Engineer: The target is a GCN5 family acetyltransferase from Xenorhabdus, possibly a single domain, and the binder is an antibody Fv.

Target sequence: MLITLTDVNKNNYDAVCDLAVTDDQLDYIAENAYSITQSKFFPSYQTRAICLDGEPVGFFMWVPDDDQRITIWRFMVDKNHQNKGIGRKALSLALDEIRRTDPLKAIGISYDPNNLVAKNLYASFGFVDVGMDEEVEEMLAVIGG

Starting binder: VH: QVQLQESGPGLVKPSETLSLTCTVSGFSFYSNATHWVRQAPGKGLEWLGVIDNEGYTYYNTPFTSRLTISVDTSKNQFSLKLSSVTAADTAVYYCAREHPPTNIHWGQGTLVTVSS VL: EIVLTQSPDFQSVTPKEKVTITCRASQSVIKLLHWYQQKPDQSPKLLIKHARKLLSGIPSRFSGSGSGTDFTLTINSLEAEDAATYYCQQGVDFPWTFGQGTKLEIK

The predicted pose of the binder on its target:
């Protein structure tokens, strides 16, 4: 099983837009089409397809939030590929790529604190909760910085 | 929680520059894209432009020669300047902020009247 | 620029009735169409994003459907507090554009 990160491009964007999360995750993650559209207009918005043996099975976007922090937005794995270690491997690869791109910044991620799978995954990488964003009802976690 | 508040003069003379500030307060880990939208009395909503956390801007085509959107990160403030105003620029002006992963938050709006 | 055309412009409605508002886009917006409610002297309030996703805290009597160019907002059993102007908005391309609005009044 080979997990890779690739650019979202003209050859894979349709497949990335067709990816879906489970019903219990629908309120946590913007649709991939929205994120890809945002990246069309803002060059600092970076999108990646998460691929299993060359096939898109997930997606994330990251942006430089300020001088001190890069934030992973919209990290998802397709519902038909969950619970196979793909999320863990993809997050590891994502952190490696972001650190190579900007090694001096902290890395943030937001999640629903009632999503214990996400909470435990992020904590296992060393993300530390820093506070609730009450407007979107999400916990913000940061590693580094 | 994040709150947005528009402020600026309520009255501007024709041919002058309309200048507004959107102040962001409350806890937010993310610095996100901020939009400006206006609504003339009794009319619909009109998107003016957007600025992201890196300062990249995109302006609606009719406003590209008159509109400047900027950010002052030390004050958590976003500014709109619209030059050469006429009565047609009378409107309620809103700032709106994208908040990942899912929401857009709107300020309360501020009325600007362009009149001699 | 993507033009959004709502129908109707105005509707006088009785409480408990089903209300349907349509939005047609001049070109495909995929599912990146949003619905706002605006009451007098208030800022717009996002009800539904991405055609059919209801925001937290919005009553379940509101629903959205559609994709591509044709979209619908439905209020299943109108309540008096739903009297407002409703706007659709596309998020696929800049400039963001809004429909002209649909005003609902209580009979």
């Amino acid at each position: 099983m080979l997990i890779t990160l690739t650019d979202v491009n003209k050859n894979n964007y349709d497949a990335v837009c067709d990816l879906a999360v489970t019903d219990d995750q629908l309120d946590y993650i913007a649709e991939n089409a929205y994120s890809i559209t945002q990246s069309k207009f803002f060059p600092s918005y970076q999108t990646r397809a998460i691929c299993l043996d060359g096939e898109p099975v997930g997606f994330f976007m990251w942006v430089p939030d300020d001088d001190q922090r890069i934030t992973i937005w919209r990290f998802m794995v397709d519902k038909n590929h969950q619970n196979k270690g793909i999320g863990r491997k993809a997050l590891s690869l994502a952190l490696d790529e972001i650190r190579r791109t900007d090694p001096l910044k902290a890395i943030g991620i937001s999640y629903d604190p009632n999503n214990l799978v996400a909470k435990n995954l992020y904590a296992s990488f060393g993300f530390v909760d820093v506070g609730m964003d009450e407007e979107v009802e999400e916990m913000l976690a940061v590693i580094g910085g | 929680q994040v709150q947005l508040q528009e402020s600026g003069p309520g009255l501007v003379k024709p041919s002058e520059t309309l200048s507004l500030t959107c102040t962001v307060s409350g806890f937010s880990f993310y610095s996100n894209a901020t939009h400006w939208v206006r609504q003339a009395p009794g009319k619909g909503l009109e998107w003016l432009g957007v600025i992201d956390n890196e300062g990249y801007t995109y302006y609606n085509t009719p406003f590209t020669s008159r509109l400047t959107i900027s950010v002052d990160t030390s004050k958590n403030q976003f500014s709109l300047k619209l030059s050469s105003v006429t009565a047609a620029d009378t409107a309620v002006y809103y700032c709106a902020r994208e908040h990942p992963p899912t929401n857009i938050h709107w300020g309360q709006g501020t009325l600007v009247t362009v009149s001699s | 620029e993507i033009v959004l055309t709502q129908s109707p412009d105005f509707q006088s409605v009785t409480p408990k009735e089903k209300v349907t508002i349509t939005c047609r886009a001049s070109q495909s917006v995929i599912k990146l169409l949003h619905w706002y409610q605006q009451k007098p002297d208030q800022s717009p309030k996002l009800l539904i994003k991405h055609a059919r996703k209801l925001l937290s805290g919005i009553p379940s009597r509101f629903s959205g459907s559609g994709s591509g160019t044709d979209f619908t907002l439905t209020i299943n059993s109108l309540e008096a507090e739903d009297a407002a102007t409703y706007y659709c908005q596309q998020g696929v391309d800049f400039p963001w554009t809004f429909g002209q609005g649909t005003k609902l009044e209580i009979k």

Where is the site?

Analyst: It spans a helical stretch, neighboring strands and loops, mixing aromatic and acidic side chains. All structures and outcomes here are computed, not measured. Binder residues are marked HC (heavy chain) or LC (light chain), and unmarked residues are the target's. Numbering is sequential along each chain.

Engineer: HC Val50 rests against Phe42, while LC Ser56 has no stable contact. True or false: HC V50M with LC S56V would favor binding over the start.

Analyst: False; the pair is predicted to disfavor binding. No reliable pose emerges, so contacts cannot explain why.

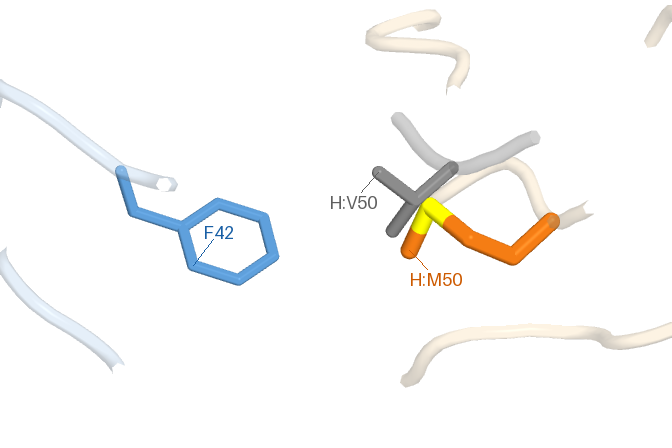
HC V50M beside Phe42, with the old side chain gray, the new one orange and target residues blue. Dashes in these pictures mark polar contacts in a single prediction; the description keeps to bonds found in a majority of the models.

Engineer: HC Glu54 grazes Ser44 and Pro64. Does HC E54Q bind more tightly than the start?

Analyst: Yes, far more tightly in the prediction, making it the current lead. Glutamine grazes the same residues, but HC Phe27 now meets Glu134, HC Asn32 hydrogen-bonds to Glu135, and LC Lys53 reaches Asp27. Shedding negative charge near an acidic surface probably helps.

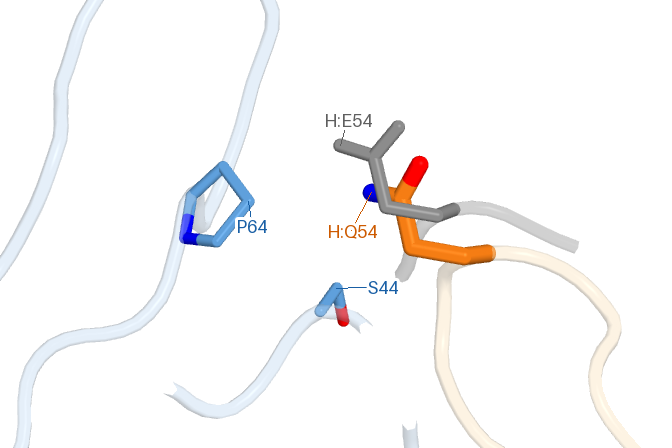
HC E54Q with Ser44 and Pro64.

Engineer: HC Ser28 hydrogen-bonds to Asp133 and Glu135, and LC Phe94 lies against Phe41 and Phe42. How does HC S28Y with LC F94P rank against the current lead?

Analyst: Below it in predicted binding. Tyrosine loses serine's bonds, and proline keeps only Phe41. Either loss could matter.

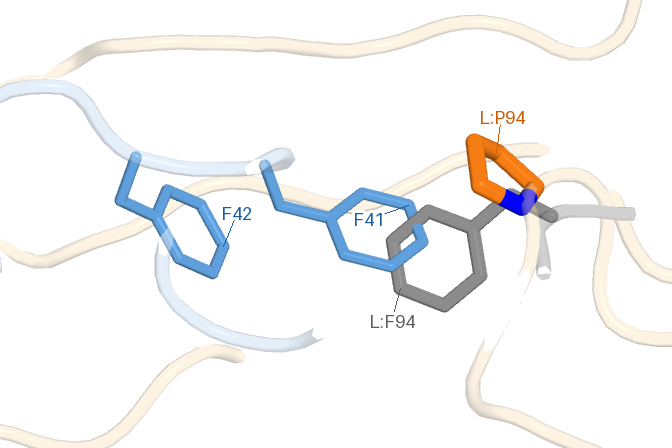
LC F94P with Phe41 and Phe42.

Engineer: HC Asn53 has no lasting contact in the current lead. True or false: HC N53E would favor binding.

Analyst: False; modelled binding weakens. Glutamate brushes Asp65, suggesting charge repulsion, and HC Phe27 loses its hold on Glu134.

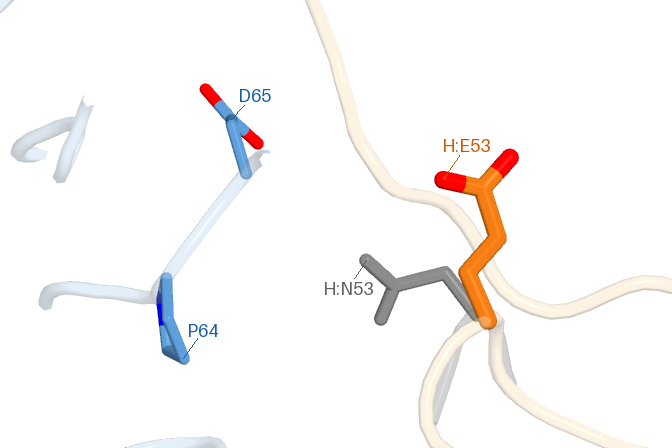
HC N53E with Pro64 and Asp65.

Engineer: HC Phe29 contacts Ser110, Asp133 and Leu140, and its backbone hydrogen-bonds to Arg69 and Asp133. Does HC F29P bind more tightly?

Analyst: No, predicted binding is weaker. The Ser110 contact and the Asp133 bond disappear. Proline is smaller and has no backbone amide hydrogen, which may explain both losses.

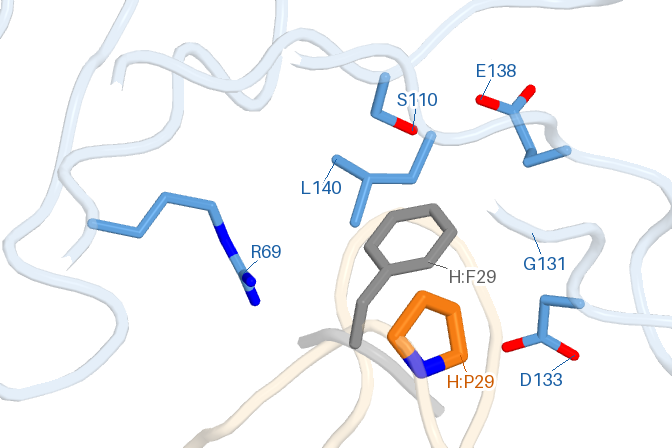
HC F29P with Arg69, Ser110, Asp133 and Leu140.

Engineer: LC Phe94 touches both Phe41 and Phe42. Where does LC F94L rank?

Analyst: Level with the current lead in computed binding, so it is not adopted here. Leucine touches only Phe41, suggesting that this position's Phe42 contact is dispensable.

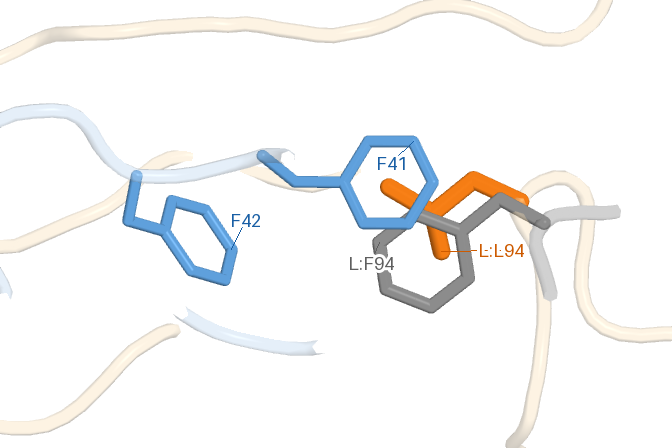
LC F94L with Phe41 and Phe42.

Engineer: HC Asn32 hydrogen-bonds to Glu135. True or false: HC N32D would favor binding.

Analyst: False; it is expected to disfavor binding. Aspartate holds no stable contact, probably because it cannot donate that bond and repels Glu135.

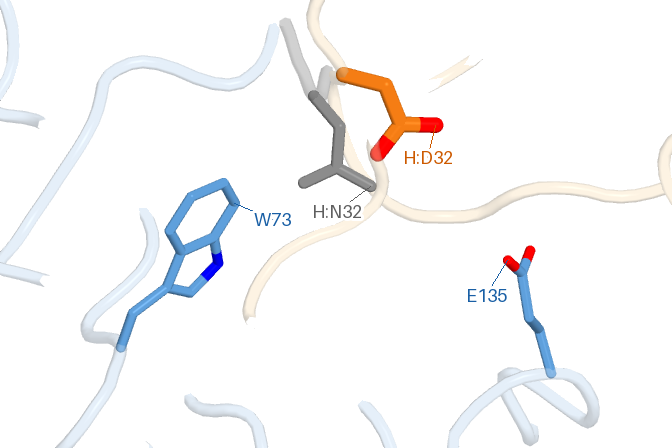
HC N32D with Trp73 and Glu135.

Engineer: LC Lys49, in the framework, has no consistent target partner. Does LC K49R bind more tightly?

Analyst: No, predicted binding is essentially unchanged, and the current lead stays. Arginine keeps the charge and only skims Tyr34, apparently adding little.

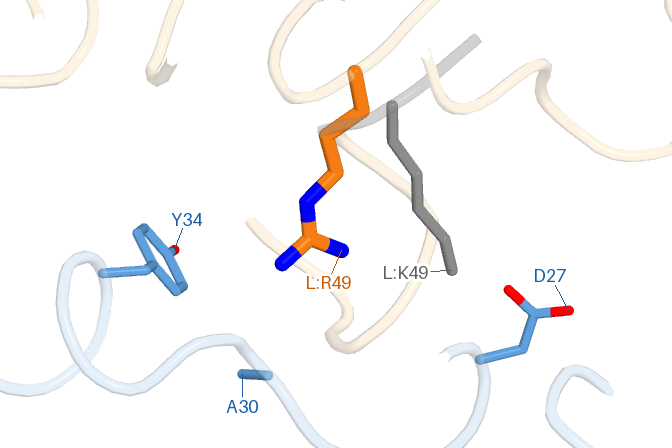
LC K49R with Asp27, Ala30 and Tyr34.

Engineer: HC Thr102 makes no stable contact, and LC Gly91 just reaches Thr37. How does HC T102G with LC G91V rank?

Analyst: Above the current lead in predicted binding, so both carry forward. Valine packs against Tyr34, which the new glycine brushes. Valine may cover the ring while glycine gives its loop freedom, but their contributions cannot be separated.

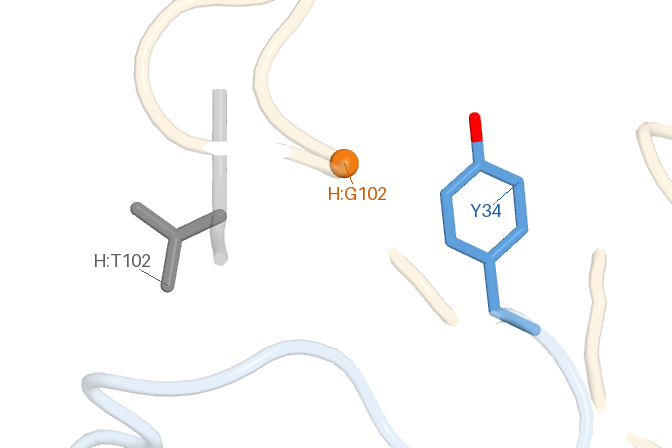
HC T102G near Tyr34, with the old binder laid onto the new pose.

Engineer: HC His99 hydrogen-bonds to Asp133 and touches Glu135, while LC Phe94 still meets Phe41 and Phe42. True or false: HC H99L with LC F94L would favor binding.

Analyst: True, by prediction, and this candidate becomes the current lead. HC Leu99 gives up the bond and lies against Glu135 and Val136, while LC Leu94 keeps Phe41. Nonpolar contact with Val136 may be the benefit, since LC F94L alone is neutral, though in an earlier background.

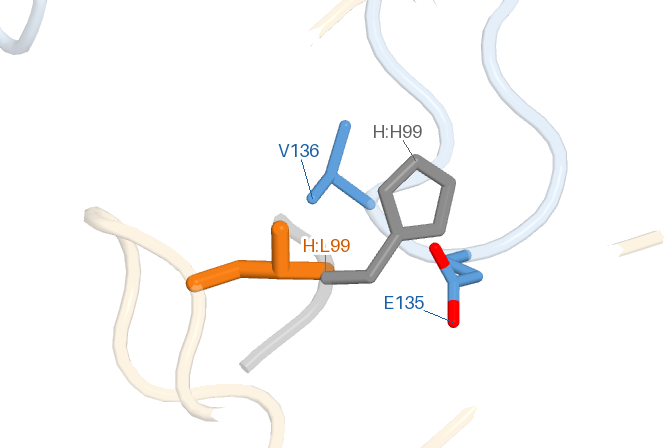
HC H99L near Glu135 and Val136, with the old binder laid onto the new pose.

Engineer: HC Pro101 sits against Trp73 and Val136, and LC Leu94 against Phe41. Does HC P101Y with LC L94R bind more tightly?

Analyst: No, modelled binding is weaker. Both retain their partners, and tyrosine adds contact with Arg74 and hydrogen bonds to Glu138 and the Trp73 backbone. Those gains do not explain the decline. Lost loop rigidity, or a charge beside Phe41, might outweigh them.

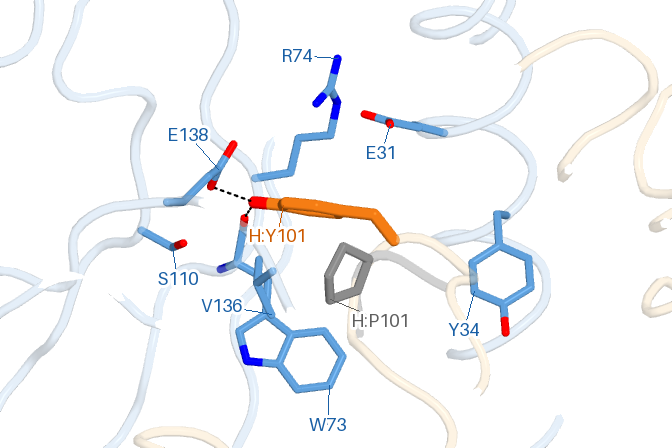
HC P101Y with Trp73, Arg74, Val136 and Glu138.

Engineer: HC Asp52 lies against Phe42. Where does HC D52W rank?

Analyst: Far below the current lead in predicted binding. There is no dependable pose to inspect, but tryptophan may be too bulky for the space beside Phe42.

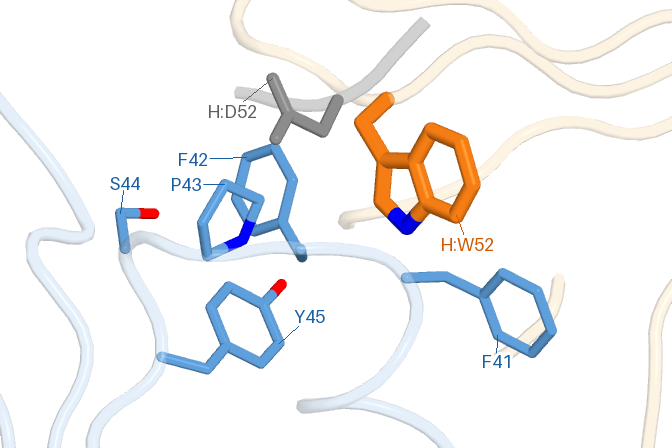
HC D52W with the target stretch from Phe41 to Tyr45.

Engineer: HC Phe29 now contacts Val130, Gly131, Asp133 and Leu140, with a backbone bond to Arg69. HC Pro100 rests on Trp73, with a backbone bond to Arg74. True or false: HC F29L with HC P100G would favor binding.

Analyst: False; predicted binding falls sharply. Leucine keeps Asp133 and Leu140 and adds Glu138, but loses the other partners. Glycine merely grazes Val136. Reduced packing and a looser loop could both contribute.

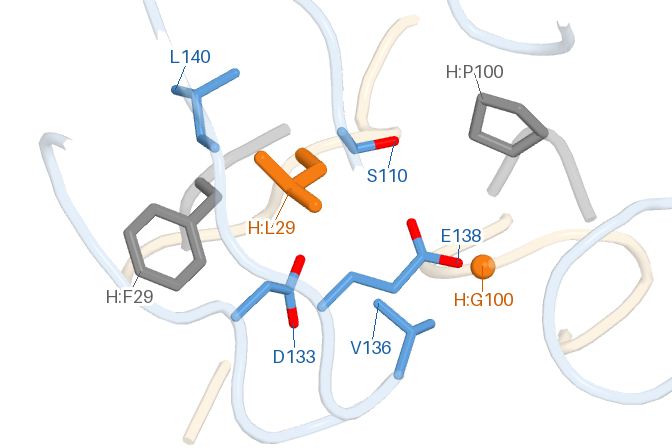
HC F29L and HC P100G near Asp133, Val136, Glu138 and Leu140, with the old binder laid onto the new pose.

Engineer: With HC Phe29 on that same patch and HC Asp52 against Phe42, does HC F29L with HC D52F bind more tightly?

Analyst: No, computed binding is far weaker, and no trustworthy pose emerges. The resemblance to HC D52W suggests crowding near Phe42, although neither mutation is isolated.

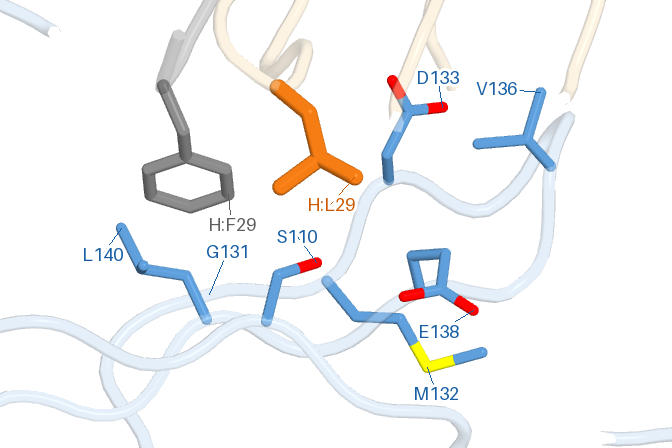
HC F29L with Gly131, Asp133, Glu138 and Leu140.

Engineer: LC Ser56 now touches and hydrogen-bonds to Glu137. How does LC S56T rank?

Analyst: Level with the current lead in predicted binding, so serine stays. Threonine makes the same contacts, presumably because it preserves the hydroxyl.

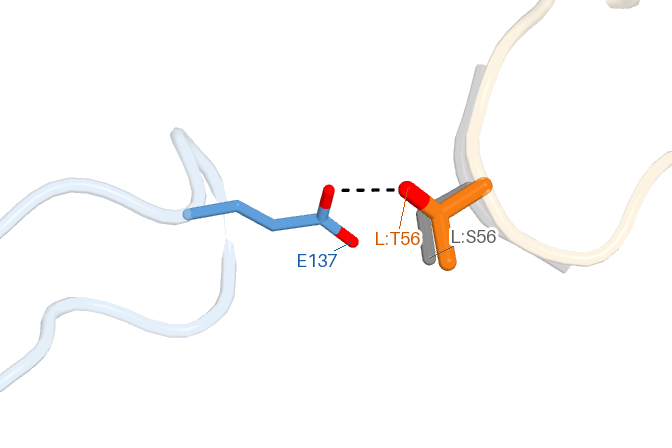
LC S56T with Glu137.

Engineer: Which candidate is best overall?

Analyst: The one carrying HC E54Q, H99L and T102G with LC G91V and F94L. Its predicted binding is far better than the start's, and its interface is confidently modelled.

Final binder: VH: QVQLQESGPGLVKPSETLSLTCTVSGFSFYSNATHWVRQAPGKGLEWLGVIDNQGYTYYNTPFTSRLTISVDTSKNQFSLKLSSVTAADTAVYYCARELPPGNIHWGQGTLVTVSS VL: EIVLTQSPDFQSVTPKEKVTITCRASQSVIKLLHWYQQKPDQSPKLLIKHARKLLSGIPSRFSGSGSGTDFTLTINSLEAEDAATYYCQQVVDLPWTFGQGTKLEIK

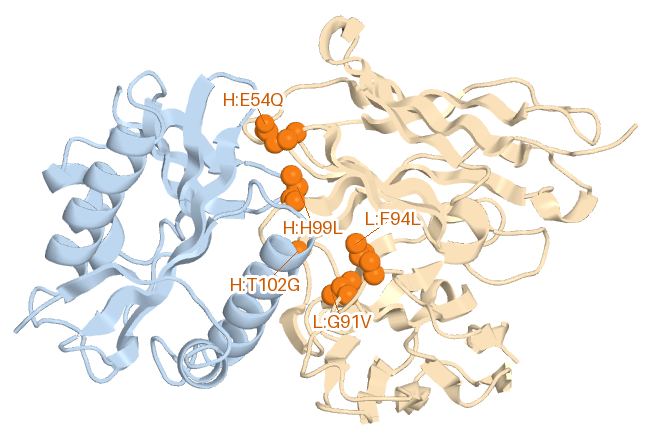
The final complex, with the target pale blue, the binder pale orange and side chains that differ from the start as orange spheres.

Engineer: What does this target want from a binder?

Analyst: The predictions favor nonpolar packing at several patches: aromatic HC Phe29 and HC Tyr30 around Leu140, rigid HC Pro100 and HC Pro101 on Trp73, HC Leu99 on Val136, and LC Val91 on Tyr34 alongside a small HC Gly102. Phe41 accepts leucine or phenylalanine at LC position 94. Several of these preferences rest on paired mutations, and that for HC Tyr30 on contacts alone.

Around the acidic surface, the predictions favor neutral amides at HC positions 32, 53 and 54, and accept either serine or threonine at LC position 56. They disfavor acids in place of those amides, proline at HC position 29, and large rings at HC position 52, where Phe42 seems to need a compact neighbor.